# Mutations in a nanobody designed against a cupin domain protein

The target is an (S)-ureidoglycine aminohydrolase cupin domain-containing protein from Actinomycetota.

Target sequence: MAVHGVEIWVDGANSAGIWQVSPGPSYFRQDENEVIYVLSGRMTVTPDGGEPLDVGAGDIAVFPLGWAGSWVIHETLRKVYITFG

Starting nanobody, numbered sequentially along the chain: EVQLLESGGGEVQPGGSLRLSCAASGFTIDTLGTSWYRQAPGKQREWVSTIFSDGRTYYAESVKGRFTISRDNAKNTLYLQMSSLRAEDTAVYYCAKALRVSSPRSPPDEYLYWGQGTLVTVKP

Structure prediction before any mutation:
Amino acid sequence: MAVHGVEIWVDGANSAGIWQVSPGPSYFRQDENEVIYVLSGRMTVTPDGGEPLDVGAGDIAVFPLGWAGSWVIHETLRKVYITFG
Amino acid sequence: EVQLLESGGGEVQPGGSLRLSCAASGFTIDTLGTSWYRQAPGKQREWVSTIFSDGRTYYAESVKGRFTISRDNAKNTLYLQMSSLRAEDTAVYYCAKALRVSSPRSPPDEYLYWGQGTLVTVKP
């Protein structure tokens, strides 16, 4: 999977930037609170023990600290991210 | 020791079928997720299909409807049933296993363990 990112701002645990990833699976445990706004692309997000949710361009998604689950990127996904902590 | 051993590659005519296998040792394939990737000559490695620990399956758009991923937990083996093969499916096919979770901004493939690959050639 190809990953491209630009970190626009960082202040301690807080950050903002743009992130892009090509299609494929990902397995995450969030080590910070993260809010994203999807600029383009499409993915399925499934919290551990939870139901899958489709997320695409124009959507906002929230991943609290400790969130664990999977993402499957279907179309190259570009997002604005904001992390805090 | 972790090992992934792919087999089942070979030459096939267009429209033909092949079944790839990936035998795993040193871990079980029923945790996190296990995937097939492929790399055609001169191209980047691309995702083909994934089966997650809960049995959910996902496919790249280019193979949807033609390929089926499955696993046999008793044999610790991942499979890819390929049908309706086309010339563009010619590639080295790799299985890959997620050994642990990643951080959100790390490369998604940071903790993947890769097999050696098996060549699939679809003849003109």

All structures and binding changes described here are computed predictions, not measurements.

## Trial 1: F52T

The CDR2 mutation F52T gives a large predicted loss of binding, and the starting design remains the incumbent. The binder's F52 rests against target P25, Y27, S70 and V72, whereas with threonine the nanobody cannot be placed reliably. A small polar side chain probably cannot cover the surface that the ring spans.

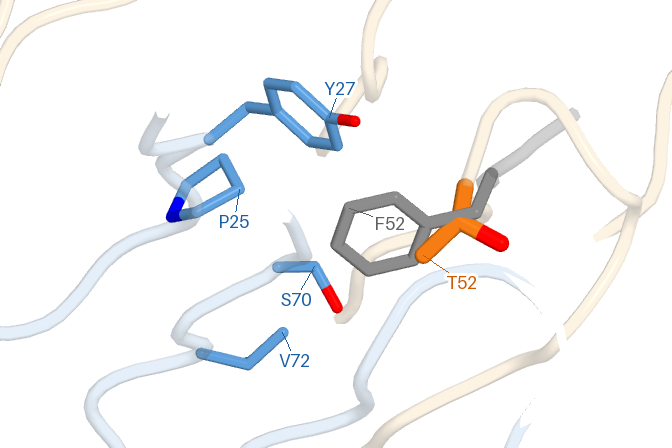
F52T beside target P25, Y27, S70 and V72, with the old side chain in gray, the new one in orange and target residues in blue. Dashes in these pictures mark polar contacts in a single prediction; the description keeps to bonds found in a majority of the models.

## Trial 2: V101Q and R105H

Predicted binding is stronger with V101Q and R105H in CDR3, and both are carried forward. Glutamine keeps the valine's contacts with target Y27 and F28. Histidine, like arginine, lies against target W19 and Y81, but trades a salt bridge with E32 for hydrogen bonds to E34 and K79 and a backbone hydrogen bond to W19. This compact ring may suit a site that is both aromatic and polar, though the trial does not separate the mutations.

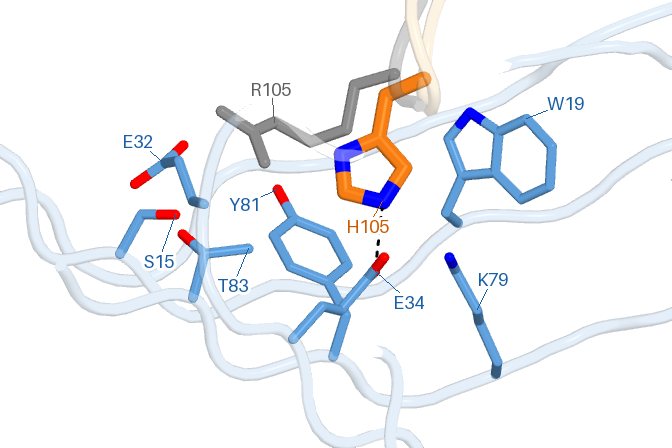
R105H among target W19, E32, E34, K79 and Y81.

## Trial 3: S103M

S103M in CDR3 makes predicted binding much weaker and is discarded. Serine only grazes target F28, and methionine only grazes D31, but the binder's neighboring P104 loses its contact with F28. The longer side chain may disturb how the loop sits.

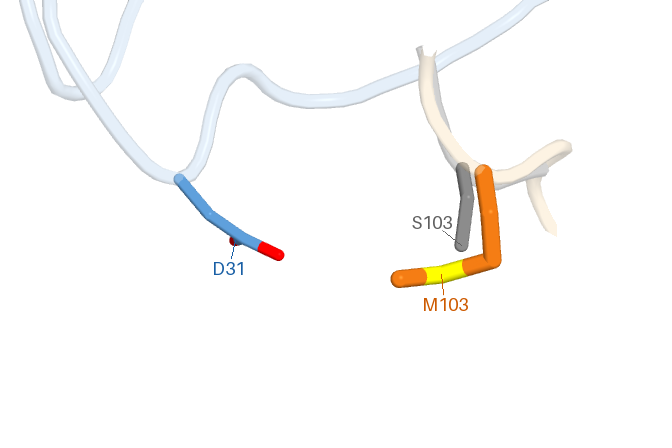
S103M near target D31.

## Trial 4: Q101R and S102L

The CDR3 pair Q101R and S102L brings a predicted loss, so the incumbent stands. Arginine adds a salt bridge with target D48 and a hydrogen bond to the G69 backbone, while leucine meets F28 and pairs its backbone with R29 as well as Y27. However, the arginine sits close to the like charge of target R29, and binder P108 leaves target V21. These costs may outweigh the added contacts.

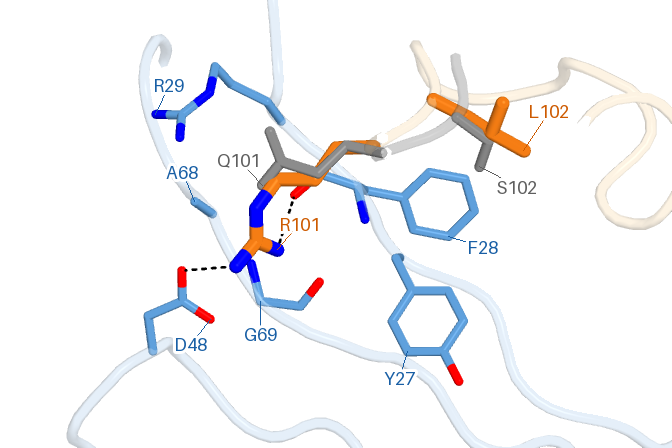
Q101R and S102L with target Y27, F28, R29, D48 and G69.

## Trial 5: L32V and S102H

Combining L32V in CDR1 with S102H in CDR3 produces a large predicted loss, and neither is kept. In the incumbent, L32 just brushes target Y27 and S102 hydrogen-bonds to that tyrosine's backbone. The variant has no dependable binding geometry. Histidine may disrupt the close backbone pairing, but the shorter CDR1 side chain could also contribute.

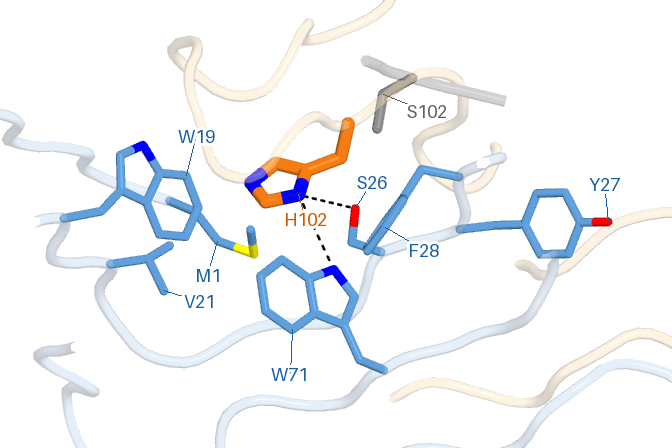
S102H with target W19, S26, Y27, F28 and W71.

## Trial 6: A98L

A98L in CDR3 yields a predicted gain and joins the incumbent. Alanine makes no consistent contact, whereas leucine reaches target P25, S26 and Y27, probably filling vacant space with nonpolar surface. The loop's other contacts also change. Binder Q101 takes over the backbone pairing with target Y27 from S102, and binder R100 settles against Y27, despite approaching the positive charge of target R29.

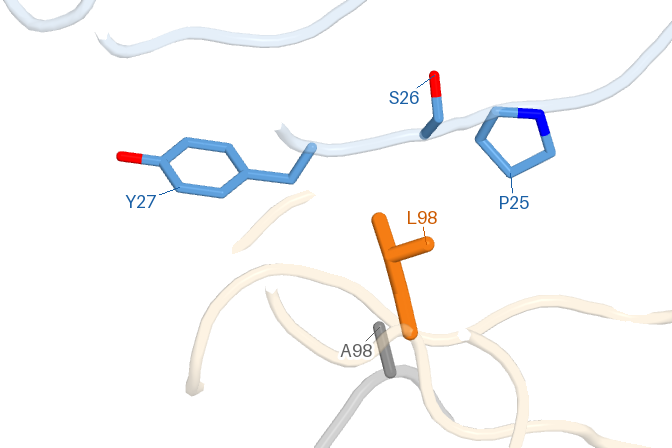
A98L beside target P25, S26 and Y27.

## Trial 7: L99I and P108Y

With L99I and P108Y in CDR3, predicted binding is essentially unchanged, and the incumbent is retained. Either side chain at binder position 99 makes only glancing contact with target Y27. Tyrosine gives up the proline's contacts with target M1 and V3 without forming steady new ones, suggesting that those contacts contribute little.

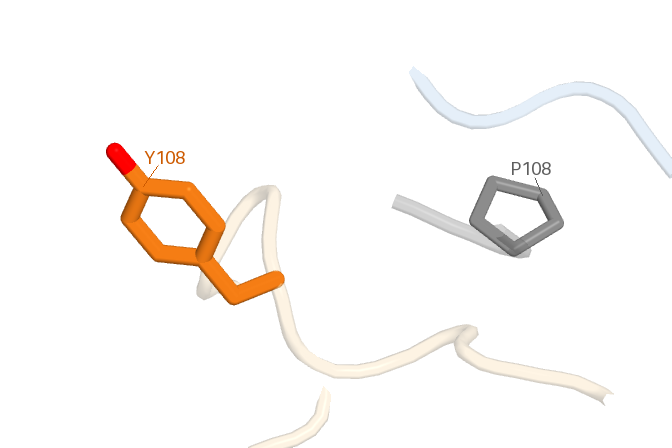
P108Y, with the old binder laid onto the new pose and no target residue close enough to draw.

## Trial 8: Q101V

Reverting CDR3 position 101 through Q101V weakens predicted binding, so glutamine stays. Valine preserves both the backbone hydrogen bonds with target Y27 and R29 and the contact with F28. The difference appears in CDR2, where binder R56 loses its hydrogen bonds to target T46 and S70 and lies against P52 instead. The cost may therefore be indirect.

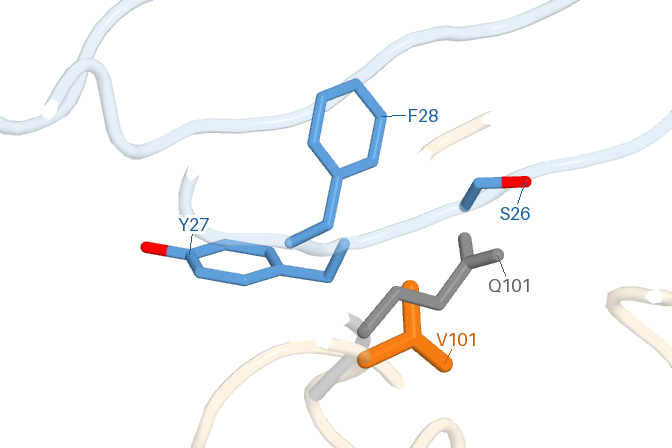
Q101V beside target S26, Y27 and F28.

## Trial 9: S102P and L112M

A predicted gain follows from S102P and L112M in CDR3, and both enter the incumbent. Proline, like the serine it replaces, only skims target R29 and D31. Methionine lightly touches target M1 and P25, where leucine sat against M1, and binder Q101 loses its backbone bond with target R29. These contacts do not explain the gain. Proline might stiffen the loop in a useful shape, but its effect is not isolated.

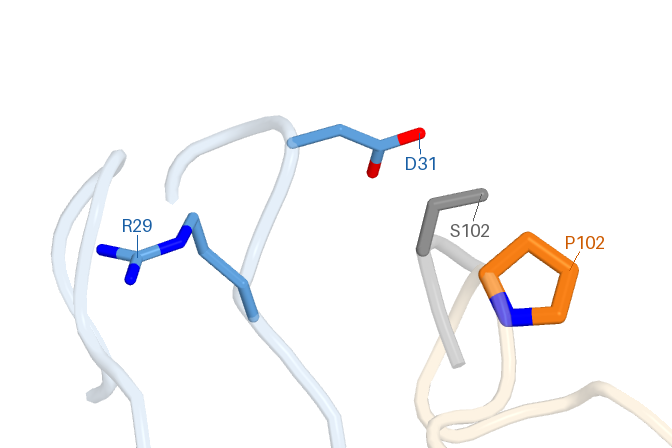
S102P near target R29 and D31.

## Trial 10: L98S and H105R

Predicted binding is far weaker with L98S and H105R in CDR3, and the pair is dropped. It removes the leucine lying along target P25, S26 and Y27, together with the histidine that contacts W19 and Y81 and bonds to E34 and K79. No reliable complex emerges. Both residues arrived with earlier predicted gains, so each loss plausibly matters.

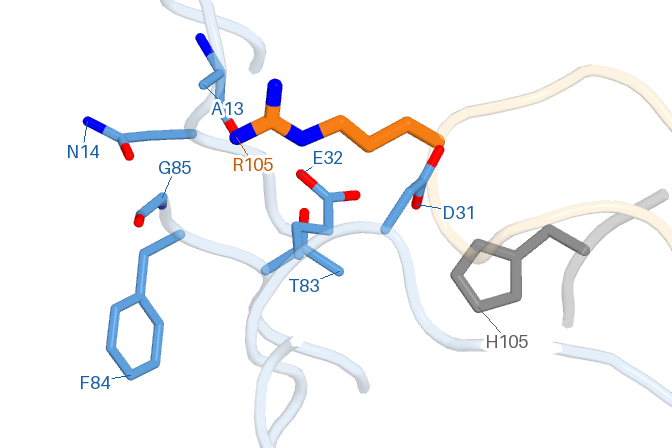
H105R, with the variant laid onto the earlier design's pose, near target D31, E32, T83 and F84.

## Trial 11: S35G and S103N

S35G in CDR1 and S103N in CDR3 leave predicted binding about level and are not adopted. Glycine loses a faint contact with target P25, while asparagine stays at the margin, brushing F28 and D31. Elsewhere, binder P108 gains target S26 and binder Y37 loses target M1. Neither serine appears to supply an essential interaction.

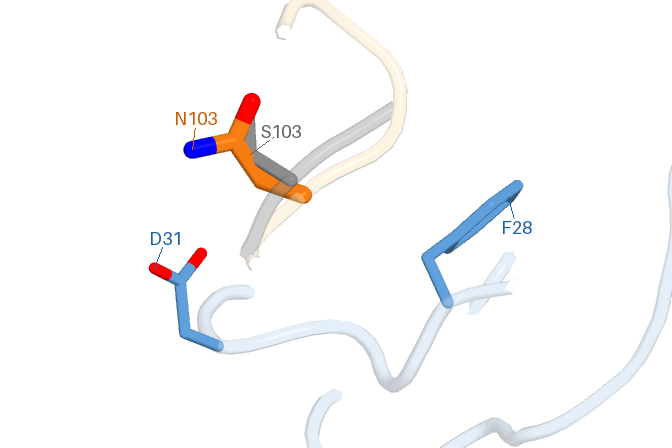
S103N near target F28 and D31.

## Trial 12: Q101V

Q101V, now made beside the binder's P102, again gives a predicted loss and is rejected. Valine contacts target Y27, F28 and R29 but lacks the glutamine's backbone hydrogen bond with Y27. Among other shifts, binder Y37 and Y58 lose target M1 and H74, respectively. Since valine also fares worse in trial 8 with that bond intact, glutamine may help mainly through how the whole binder is seated.

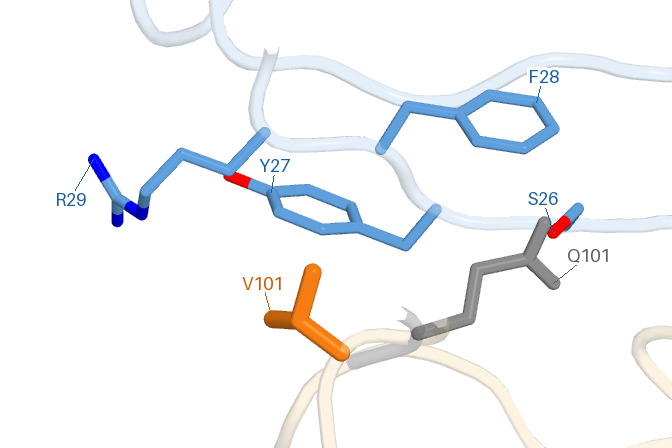
Q101V with target S26, Y27, F28 and R29.

## Trial 13: F52M and P104L

Together, F52M in CDR2 and P104L in CDR3 cause a large predicted loss, leaving the incumbent in place. Its F52 covers target S70 and V72, and its P104 nestles against target F28, Q30 and W71. The variant's position on the target is uncertain. Both replacements are hydrophobic, which suggests that ring shape or rigidity matters at one or both sites.

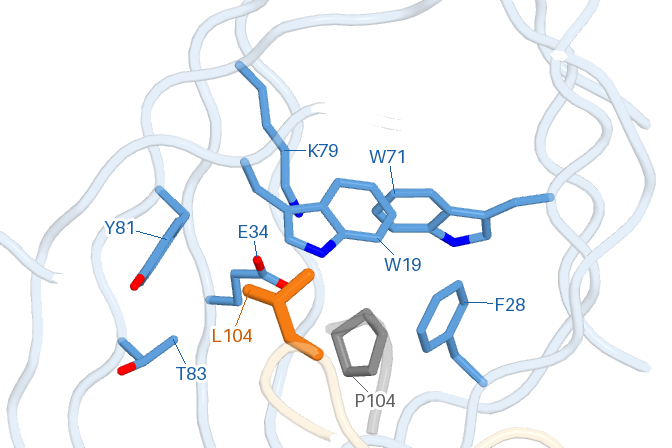
P104L among target W19, F28, E34, W71 and K79.

## Trial 14: T50S and R56P

The CDR2 mutations T50S and R56P sharply weaken predicted binding and are set aside. Binder T50 touches target P25, and binder R56 hydrogen-bonds to target T46 and S70; the variant finds no convincing placement. Serine removes a methyl group, while proline cannot donate the arginine's bonds and constrains the backbone. Either change could be responsible.

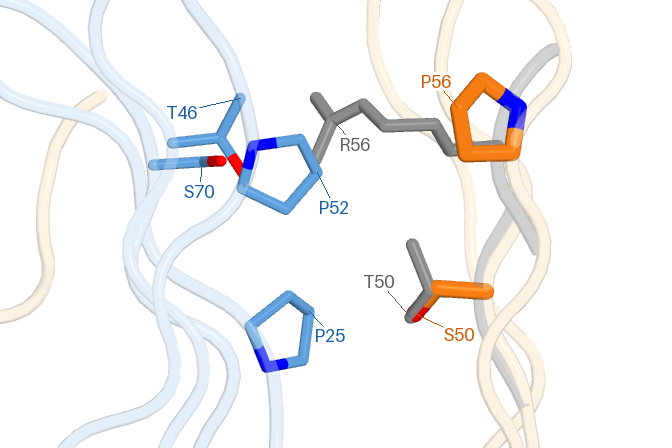
R56P and T50S, with the variant laid onto the earlier design's pose, near target P25, T46, P52 and S70.

## Trial 15: R56N and Q101P

A large predicted loss accompanies R56N in CDR2 and Q101P in CDR3, so neither is carried forward. Asparagine, apparently too short to bond with target T46 and S70, only grazes T46 and P52. Proline touches target Y27 but loses the backbone bond to it and the contact with F28, consistent with its missing amide hydrogen. Binder L98 also comes away from target P25.

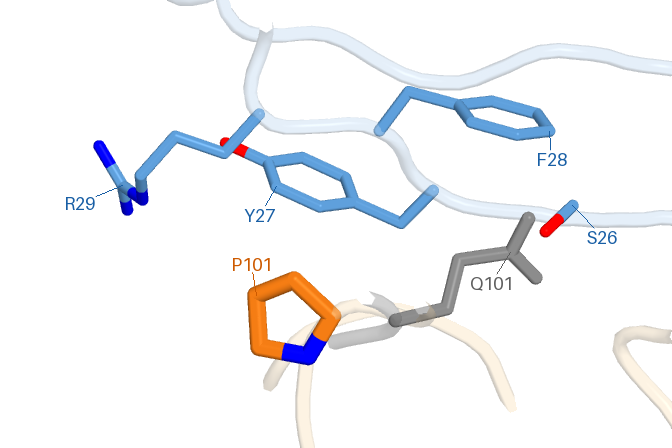
Q101P beside target S26, Y27, F28 and R29.

## Trial 16: T50M and P104W

With T50M in CDR2 and P104W in CDR3, predicted binding is much weaker, and the incumbent holds. Methionine reaches target Y27 as well as P25. Tryptophan keeps the proline's partners and adds target W19, M43, K79 and a hydrogen bond to E34. Yet the nanobody shifts, and its framework W47 loses target P23 and V72. The added bulk seems to win local contacts at the expense of the overall fit.

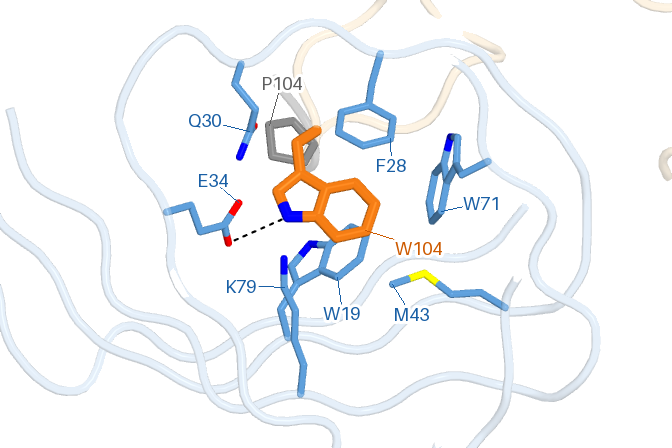
P104W among target W19, F28, Q30, E34, M43, W71 and K79.

## Trial 17: L32Y and H105W

L32Y in CDR1 and H105W in CDR3 lead to a large predicted loss and are discarded. Tyrosine maintains the leucine's contact with target Y27. Tryptophan, however, lies against target E7 in place of the histidine's partners W19, Y81, E34 and K79, and binder P104 loses target Q30 and W71. The larger ring may not fit the histidine's site, although L32Y could share the cost.

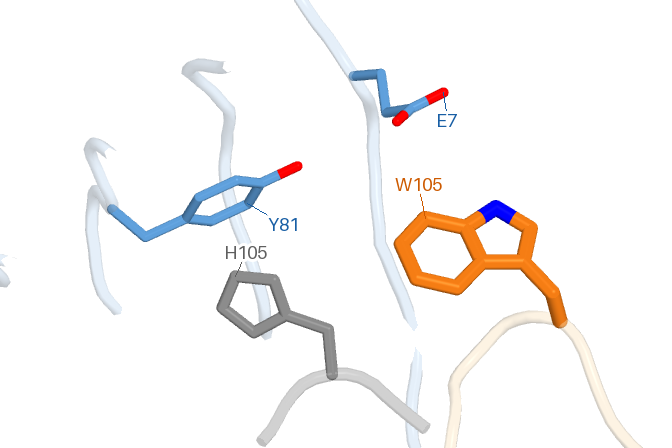
H105W, with the old binder laid onto the new pose, near target E7 and Y81.

## Trial 18: R56G and S103L

Predicted binding falls steeply with R56G in CDR2 and S103L in CDR3, and neither is retained. Glycine forfeits the hydrogen bonds to target T46 and S70, while leucine, like serine, scarcely meets F28. Binder H105 also loses its bonds to target E34 and K79. The loss of polar contacts in both loops may account for the result.

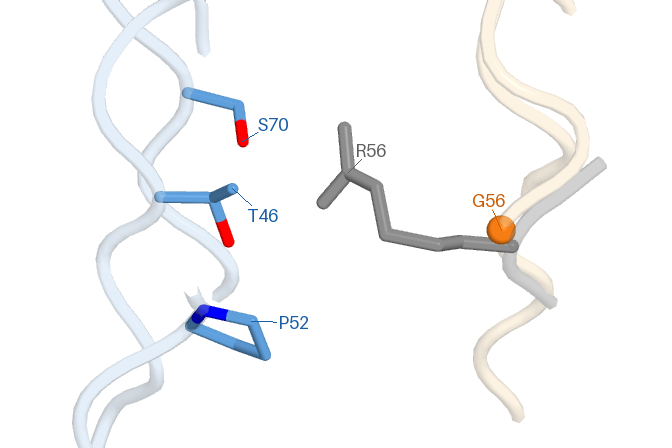
R56G near target T46, P52 and S70.

## The resulting design and what the target favors

The best design is the incumbent from trial 9, carrying A98L, V101Q, S102P, R105H and L112M. Its predicted binding is far stronger than that of the starting nanobody, and its interface is modelled with confidence.

Final sequence: EVQLLESGGGEVQPGGSLRLSCAASGFTIDTLGTSWYRQAPGKQREWVSTIFSDGRTYYAESVKGRFTISRDNAKNTLYLQMSSLRAEDTAVYYCAKLLRQPSPHSPPDEYMYWGQGTLVTVKP

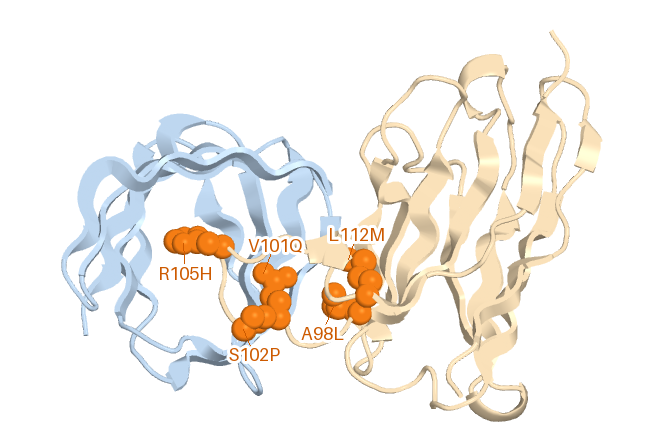
The whole final complex, with the target in pale blue, the binder in pale orange and side chains that differ from the start as orange spheres.

The predictions favor a binder whose CDR3 follows the target strand from P25 to R29. The clearest evidence, from single mutations, supports a nonpolar leucine at binder position 98, long enough to reach the strand, and glutamine over valine at 101, where the backbone pairs with target Y27. Paired mutations point to compact rings further along the loop: proline at 104 against target F28, Q30 and W71, and histidine at 105, which contacts target W19 and Y81 while bonding to E34 and K79. Binder P102 and M112 are favored together, despite little direct contact.

Outside CDR3, the predictions favor an aromatic F52 over target S70 and V72 and, on evidence from pairs only, a long hydrogen-bond donor such as R56 reaching target T46 and S70. The binder's small T50 sits on target P25, and its framework aromatics W47 and Y58, which are not varied, both meet target V72.

The predictions disfavor shortening the binder's side chains at 52, 56 or 98, and placing tryptophan at 104 or 105, a long hydrophobic residue at 103, or arginine or proline at 101, although most of these changes are seen only alongside another. Added contacts are favored where they appear to fill empty space while leaving the rest of the interface seated.